Scientist: The target is a peptidase M15A C-terminal domain-containing protein, or possibly just one domain of it, and the binder is a 92-residue minibinder.

Target sequence: MVTSGYRSPKLNASVGGVKTSQHQKGQAADITAGSPEENKRLFDLARELNLPFCQLIDEKKYKWVHISYDMNNVKRQVLHL

Starting binder: DNKDFKELFKKIIIIISGSSKDKEKGYKEAFKEVKKILKKAEKKGKDPKMIKNIKKKLKELEKEIKKGEKDSEEFPRNALIRLLLNLMDLMQ

Co-folded model of the target and the binder:
């Protein structure tokens, strides 16, 4: 029986939906410092400074960094996509 | 120390996300945080060559923001991210 056990695709869609919605609301920024190494420094800094982010995402092996703020929803979700 | 970097990073994110209707005000607030960190670096005796270079880059960015050019939002955003990283290296 094939159930709705495709939770990985549903989870991935939920993450993508939150990302897109927060960009549309002006609550998110895609940041680059010019290299994966420098982007990793930014990613690590956001965690070290205890920033109240909603999502912090390593995009495509630090090709860029997504960070979002929602004052009503400080999930501090950390992802590697 | 960490509070100043936290505030600077937060202000950078607000600028890049486009949530501020007044981008010049957003940059001005970020510049305040950069200057605060630079003053602390001077009091702590950090590398004066690095301080001078960071001050030069800050002044160049202030001039660019005053011009009000809409053509290249990428340069001011990248320059501010660079200032953050340079300040981190300075304060290590």
């Amino acid at each position: 029986m094939v159930t709705s056990g495709y939770r990985s695709p549903k989870l991935n869609a939920s993450v993508g939906g939150v990302k897109t919605s927060q960009h549309q609301k002006g609550q998110a920024a895609d940041i680059t410092a010019g290299s994966p190494e420098e982007n990793k420094r930014l990613f690590d800094l956001a965690r070290e400074l205890n920033l109240p982010f909603c999502q912090l995402i390593d995009e495509k092996k630090y090709k860029w960094v997504h960070i979002s703020y929602d004052m009503n929803n400080v999930k501090r979700q950390v992802l590697h996509l | 120390d960490n509070k100043d970097f936290k505030e600077l990073f937060k202000k950078i994110i607000i600028i890049i996300s486009g949530s501020s209707k007044d981008k010049e005000k957003g940059y001005k607030e970020a510049f305040k945080e950069v200057k605060k960190i630079l003053k602390k670096a001077e009091k702590k005796g950090k590398d004066p060559k690095m301080i001078k270079n960071i001050k030069k880059k800050l002044k160049e960015l202030e001039k660019e923001i005053k011009k009000g050019e809409k053509d290249s939002e990428e340069f001011p955003r990248n320059a501010l991210i660079r200032l953050l990283l340079n300040l981190m290296d300075l304060m290590q």

Where is the site?

Colleague: It covers a target helix bearing Glu38, Arg41, Leu42, Leu45 and Leu49, plus neighbouring strands and loops. The binder meets it mainly with its first and fourth helices. Every structure and binding outcome here is computed, not measured.

Scientist: Take the starting binder as the working design. How does mutating its Met88 to Leu and Asp89 to Glu rank against it?

Colleague: Below it, in the predictions. Met88 lies against target Leu45, and Asp89 forms a salt bridge with target Arg41. Both mutations are conservative, yet the design has no reliable placement, and neither can be blamed individually.

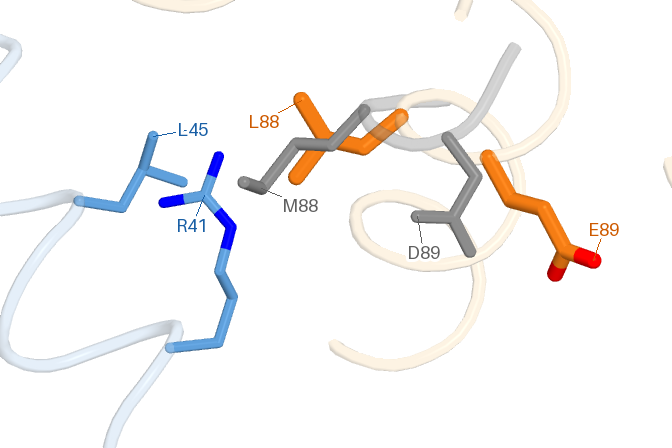
Met88 to Leu and Asp89 to Glu near target Arg41 and Leu45, with old side chains gray, new ones orange and target residues blue. Each close-up shows one of several predicted models, with close polar atoms joined by dashes; a bond that most other predictions lack is treated as absent in the text.

Scientist: Is Asp89 to Trp worth pursuing?

Colleague: No, predicted binding is far worse. A bulky, neutral ring cannot replace the salt bridge to target Arg41, which may be why no convincing binding position emerges.

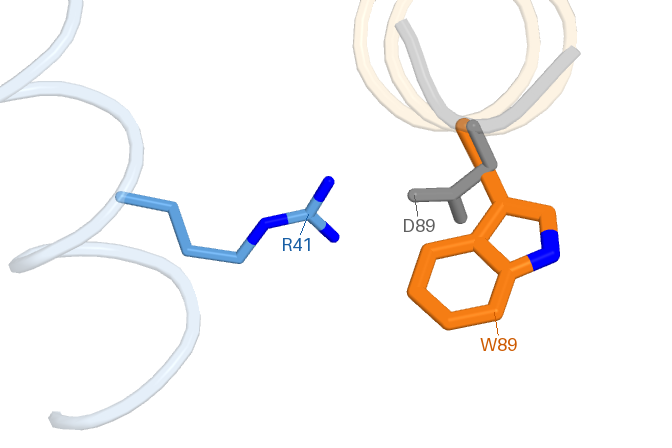
Asp89 to Trp, overlaid on the earlier pose, beside target Arg41.

Scientist: Would Arg82 to Met gain or lose affinity?

Colleague: It is expected to lose a great deal. Arg82, in the fourth helix, pairs with target Glu38 and hydrogen-bonds to the backbone of target Ala33. Methionine is long but uncharged, and the placement becomes uncertain, suggesting that those polar interactions matter.

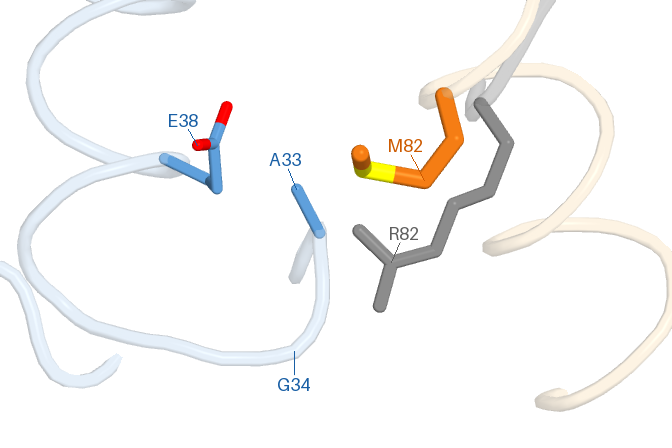
Arg82 to Met near target Ala33 and Glu38.

Scientist: Does combining Ser17 to Pro with Leu85 to Ala improve or spoil binding?

Colleague: The predictions say it spoils it. Proline gives up the loop's hydrogen bond to the backbone of target Gly26, while alanine loses leucine's packing against target Glu38, Arg41 and Leu42. The binder shifts and loses contacts with target Leu49. Either mutation could be responsible.

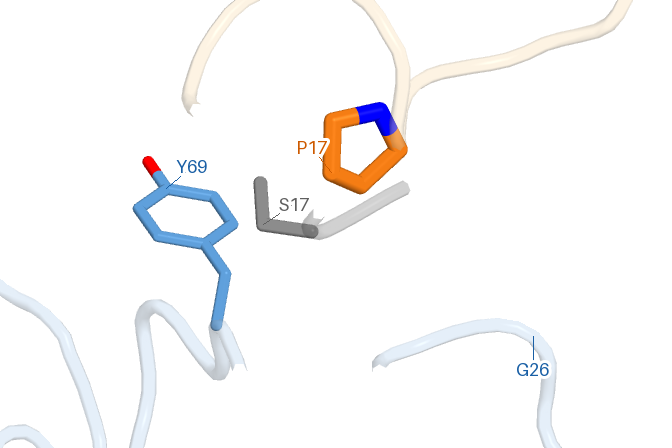
Ser17 to Pro near target Gly26 and Tyr69, with the old binder overlaid on the new pose.

Scientist: Where does Arg82 to Lys rank?

Colleague: Higher in predicted binding, so it becomes the working design. Lysine keeps the interactions with target Glu38 and Ala33, and binder Phe9 now reaches target Ile31. Given the methionine result, positive charge seems important, and the slimmer lysine may let the binder settle better.

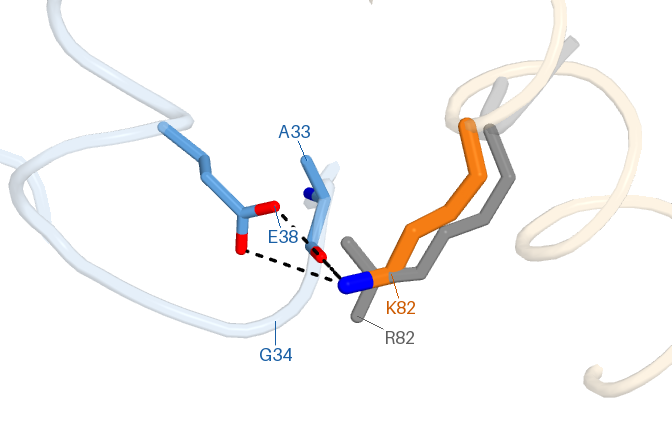
Arg82 to Lys near target Ala33 and Glu38.

Scientist: Is Lys10 to Met worth taking further?

Colleague: Yes, it is predicted to bind better, and we keep it. This first-helix position trades contact with target Leu51 and Tyr69 for Leu51 and Pro52, a nonpolar patch that plausibly prefers an uncharged side chain. Binder Ser19 also gains hydrogen bonds to target Gly26 and Tyr69.

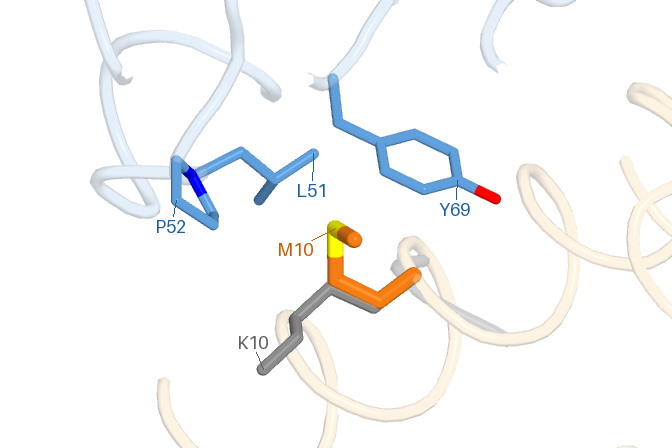
Lys10 to Met near target Leu51, Pro52 and Tyr69.

Scientist: Is Ile81 to Ala likely to gain or lose affinity?

Colleague: Neither; predicted affinity holds, and the working design keeps isoleucine. That fourth-helix residue touches target Ile31, Thr32, Ala33 and Leu42, whereas alanine reaches only Ala33. The contacts don't explain why so much packing is dispensable.

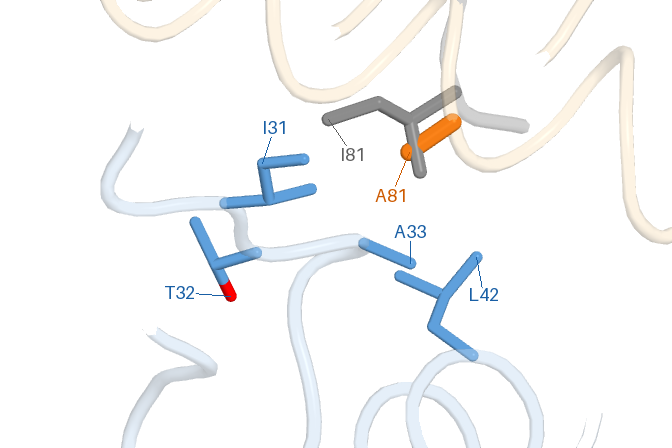
Ile81 to Ala near target Ile31, Thr32, Ala33 and Leu42.

Scientist: Does Ile16 to Pro together with Ile81 to Ala help or harm?

Colleague: It helps in the predictions, and both enter the working design. Loop residue 16 gives up target Ala29 and Ile31, but the binder shifts so that its Arg77 packs there instead. Ala81 now meets target Leu42. Since alanine alone is neutral, proline probably drives the gain, though it may need the smaller residue at 81.

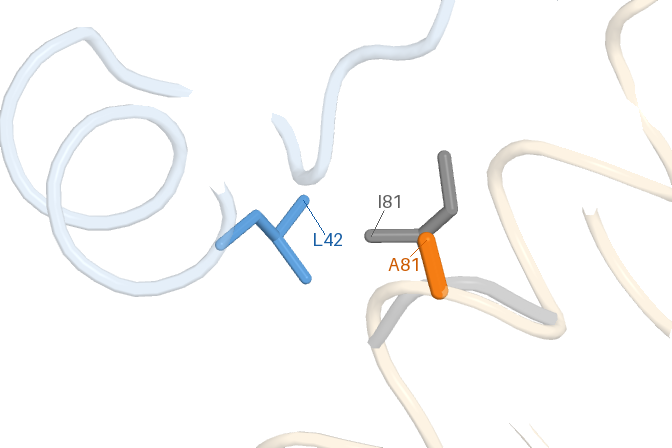
Ile81 to Ala beside target Leu42, with the old binder overlaid on the new pose.

Scientist: How does Pro16 to Ala compare with that design?

Colleague: It is predicted to rank lower. Proline has no lasting target contact, while alanine grazes target Ala29, Asp30 and Ile31. The binder moves, its Met10 leaving target Pro52 and Tyr69, and its Arg77 leaving Ala29. Proline's rigid backbone may therefore help by shaping the loop.

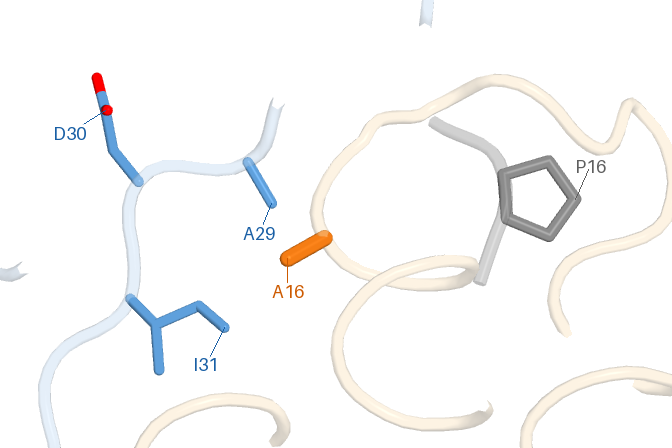
Pro16 to Ala near target Ala29, Asp30 and Ile31, with the old binder overlaid on the new pose.

Scientist: Is Glu74 to Lys worth pursuing?

Colleague: Not for binding, which is predicted to be unchanged. This fourth-helix glutamate only brushes target Asp30. Reversing its charge might look attractive, but lysine forms no persistent contact.

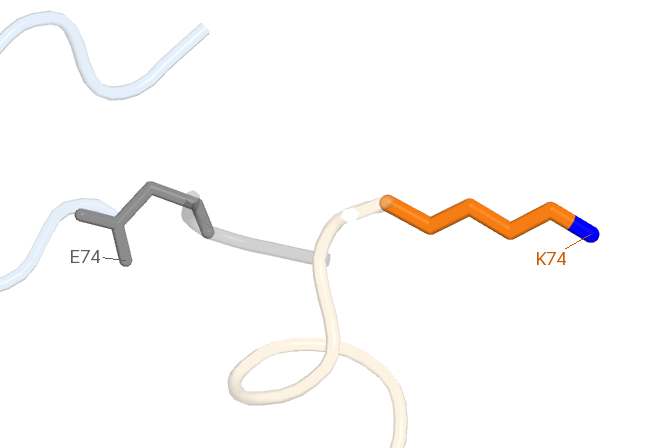
Glu74 to Lys, with the old binder overlaid on the new pose and no target residue close enough to draw.

Scientist: Would Ile13 to Lys with Asn78 to Gln gain or lose affinity?

Colleague: A large loss is expected. Lys13 extends to target Ser68 and Tyr69, but brings a charge beside hydrophobic Ile67, isoleucine's partner. Gln78 loses asparagine's hydrogen bond to the backbone of target Thr32. Either could be costly.

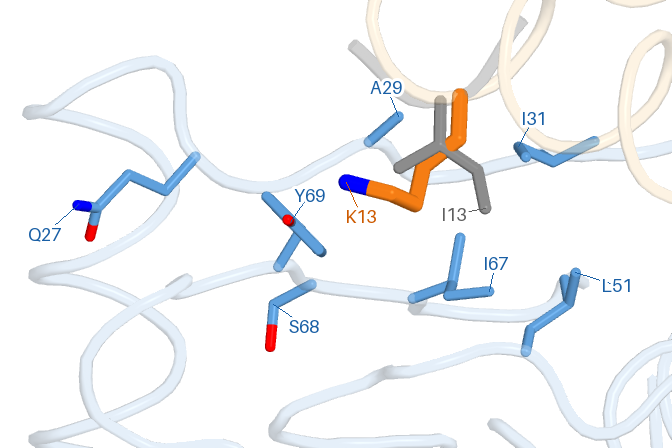
Ile13 to Lys near target Ile67, Ser68 and Tyr69.

Scientist: Does Ile13 to Thr with Leu85 to Phe improve or spoil things?

Colleague: It spoils predicted binding. Thr13 adds a hydrogen bond to target Tyr69, but Phe85 loses leucine's contact with target Glu38, and binder Phe9 leaves target Ile31 and Ile67. The new bond may not repay the disturbed packing, though the mutations' effects can't be separated.

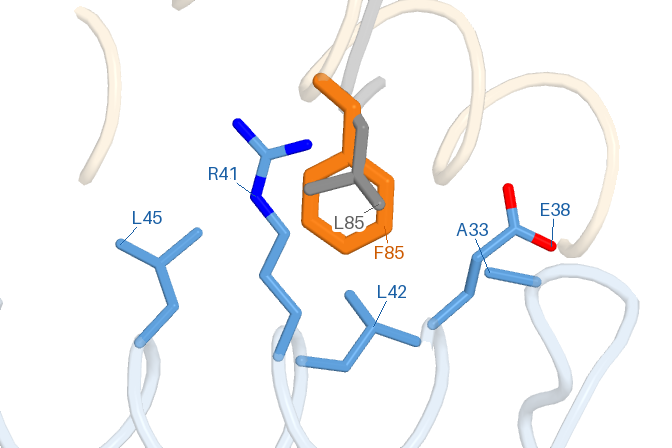
Leu85 to Phe near target Glu38, Arg41 and Leu42.

Scientist: How should Glu74 to Leu be ranked?

Colleague: Level with the working design, by prediction. Like lysine, leucine finds no stable partner, so this position probably lies outside the useful interface.

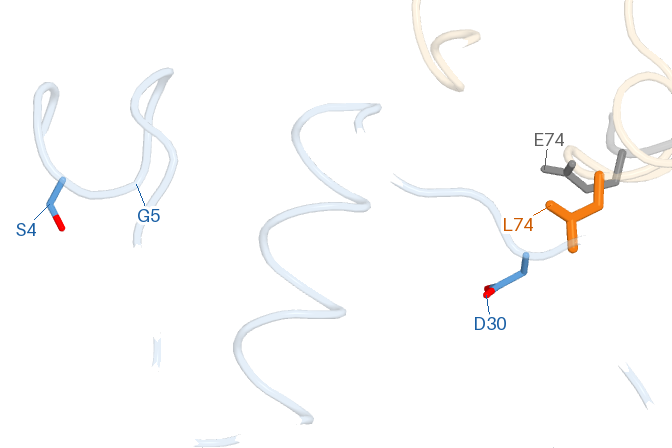
Glu74 to Leu near target Ser4, Gly5 and Asp30.

Scientist: Are Phe5 to Arg and Leu84 to Ile worth pursuing together?

Colleague: No, modelled binding is much worse. Arg5 still touches target Leu49, but replaces an aromatic ring with a charged group beside that hydrophobic residue. Position 84 switches from target Leu45 to Leu42, and the binder shifts. Both mutations plausibly disturb the nonpolar face.

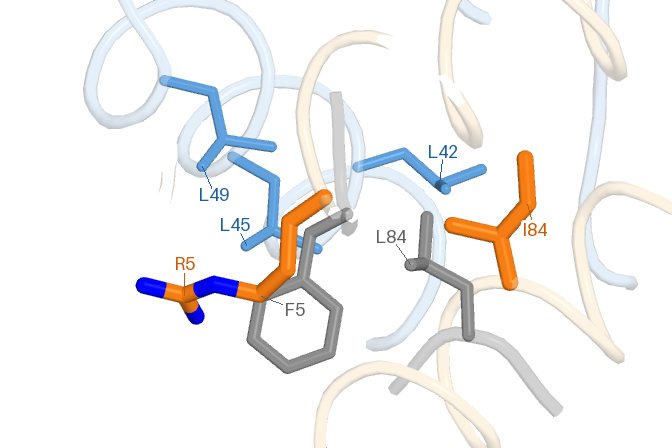
Phe5 to Arg and Leu84 to Ile near target Leu42, Leu45 and Leu49.

Scientist: Does Asn78 to Gln alone gain or lose affinity?

Colleague: It is predicted to lose. Glutamine touches target Thr32 and Ala33 but misses the Thr32 backbone hydrogen bond, perhaps because it is too long. The drop is smaller than with Lys13 included, suggesting that lysine adds its own penalty.

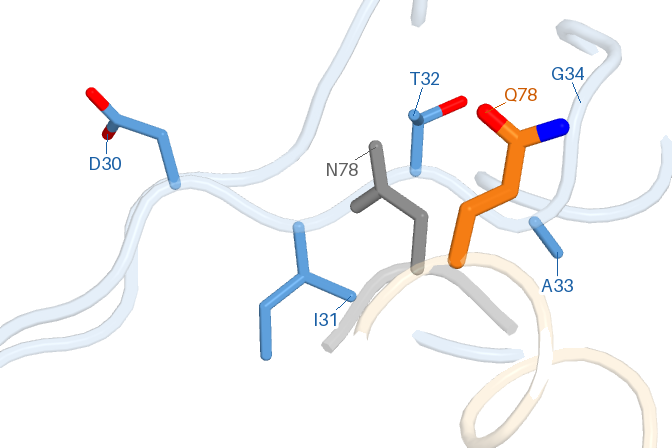
Asn78 to Gln near target Thr32 and Ala33.

Scientist: And does Asn78 to Tyr help or harm?

Colleague: It harms predicted binding. The ring spreads across target Thr32, Ala33 and Gly34, but that hydrogen bond disappears. As with glutamine, binder Lys82 stops packing against target Glu38. Extra surface apparently cannot replace asparagine's fit.

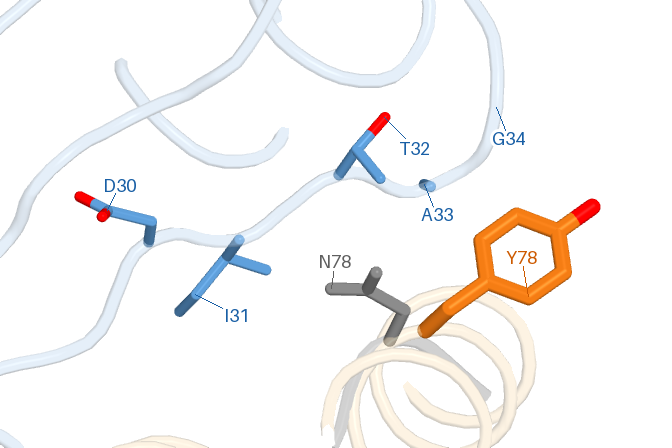
Asn78 to Tyr near target Thr32, Ala33 and Gly34.

Scientist: Where does Leu84 to Val with Leu85 to Val rank?

Colleague: Below the working design, in the predictions. Val84 touches target Leu42 instead of Leu45, and Val85 no longer reaches target Arg41. Valine is shorter and less suited to helices than leucine, which could matter at either position.

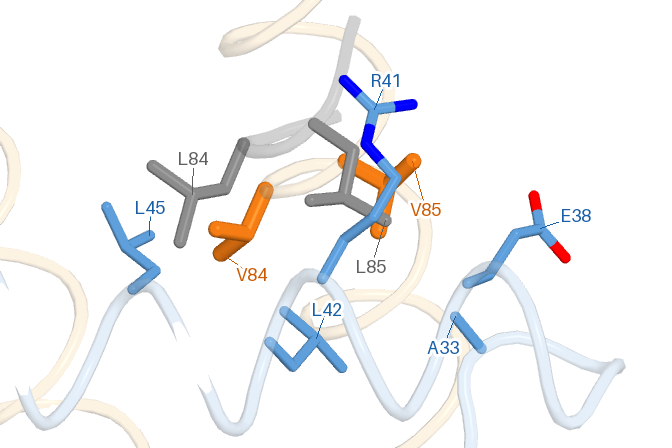
Leu84 to Val and Leu85 to Val near target Glu38, Arg41, Leu42 and Leu45.

Scientist: Is Asn2 to Asp with Leu85 to Tyr worth pursuing?

Colleague: No, it is expected to bind far worse. Asp2 loses asparagine's contact with target Leu49. Tyr85 hydrogen-bonds to the backbone of target Glu38, but the binder shifts and its Phe5 also leaves Leu49. Tyrosine's bulk or aspartate's charge could be responsible.

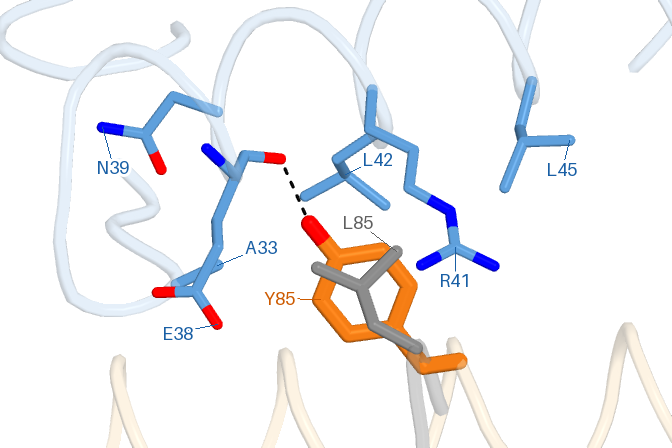
Leu85 to Tyr near target Glu38, Arg41 and Leu42.

Scientist: Would Asn2 to Arg gain or lose affinity?

Colleague: Probably neither, according to the predictions. Arginine keeps the contact with target Leu49 and adds a hydrogen bond to the backbone of target Glu48. An exposed bond at the binder's tip may gain little over bonding to water, and the working design keeps asparagine.

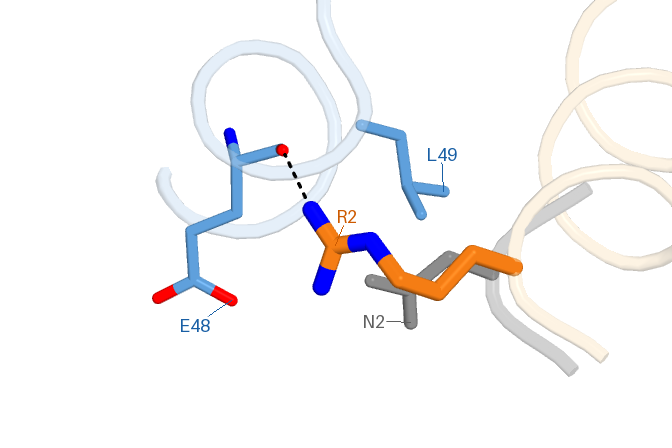
Asn2 to Arg near target Glu48 and Leu49.

Scientist: Which design comes out best overall?

Colleague: The one carrying Lys10 to Met, Ile16 to Pro, Ile81 to Ala and Arg82 to Lys. It is predicted to bind far better than the start, with a confidently modelled interface.

Its sequence is: DNKDFKELFMKIIIIPSGSSKDKEKGYKEAFKEVKKILKKAEKKGKDPKMIKNIKKKLKELEKEIKKGEKDSEEFPRNALAKLLLNLMDLMQ

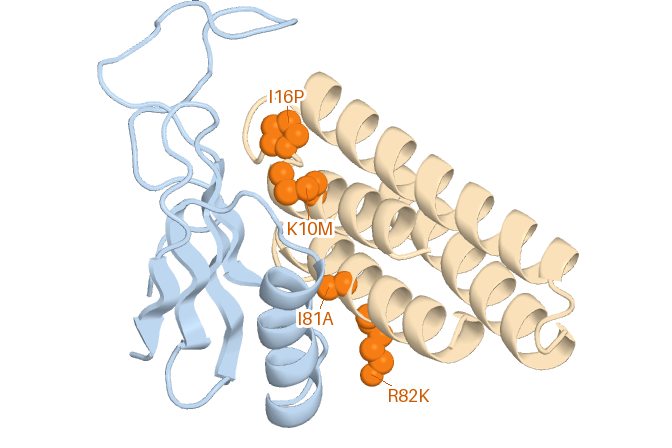
The final complex, with the target pale blue, the binder pale orange and side chains that differ from the start as orange spheres.

Scientist: So what does this target want from a binder?

Colleague: The predictions favor a hydrophobic face with well-placed polar partners. On the binder's first helix, Phe5, Phe9, Met10 and Ile13 cover target Leu49, Leu51, Ile67 and their neighbours, although Phe9 is never varied. On the fourth, Leu84, Leu85 and Met88 cover target Leu42 and Leu45. Every design replacing those leucines fares worse, though always with a second mutation present.

The favored polar residues are Lys82 for target Glu38, Asp89 for target Arg41, and the short Asn78 for the backbone of target Thr32. Proline at binder position 16, alongside Ala81, seems to help position the binder, while position 74 offers little.

The predictions argue against removing the charges at binder positions 82 and 89 or enlarging Asn78 and, less directly, against adding charge to the hydrophobic face or putting an aromatic ring at 85. An extra contact is a poor trade if it unsettles the existing packing.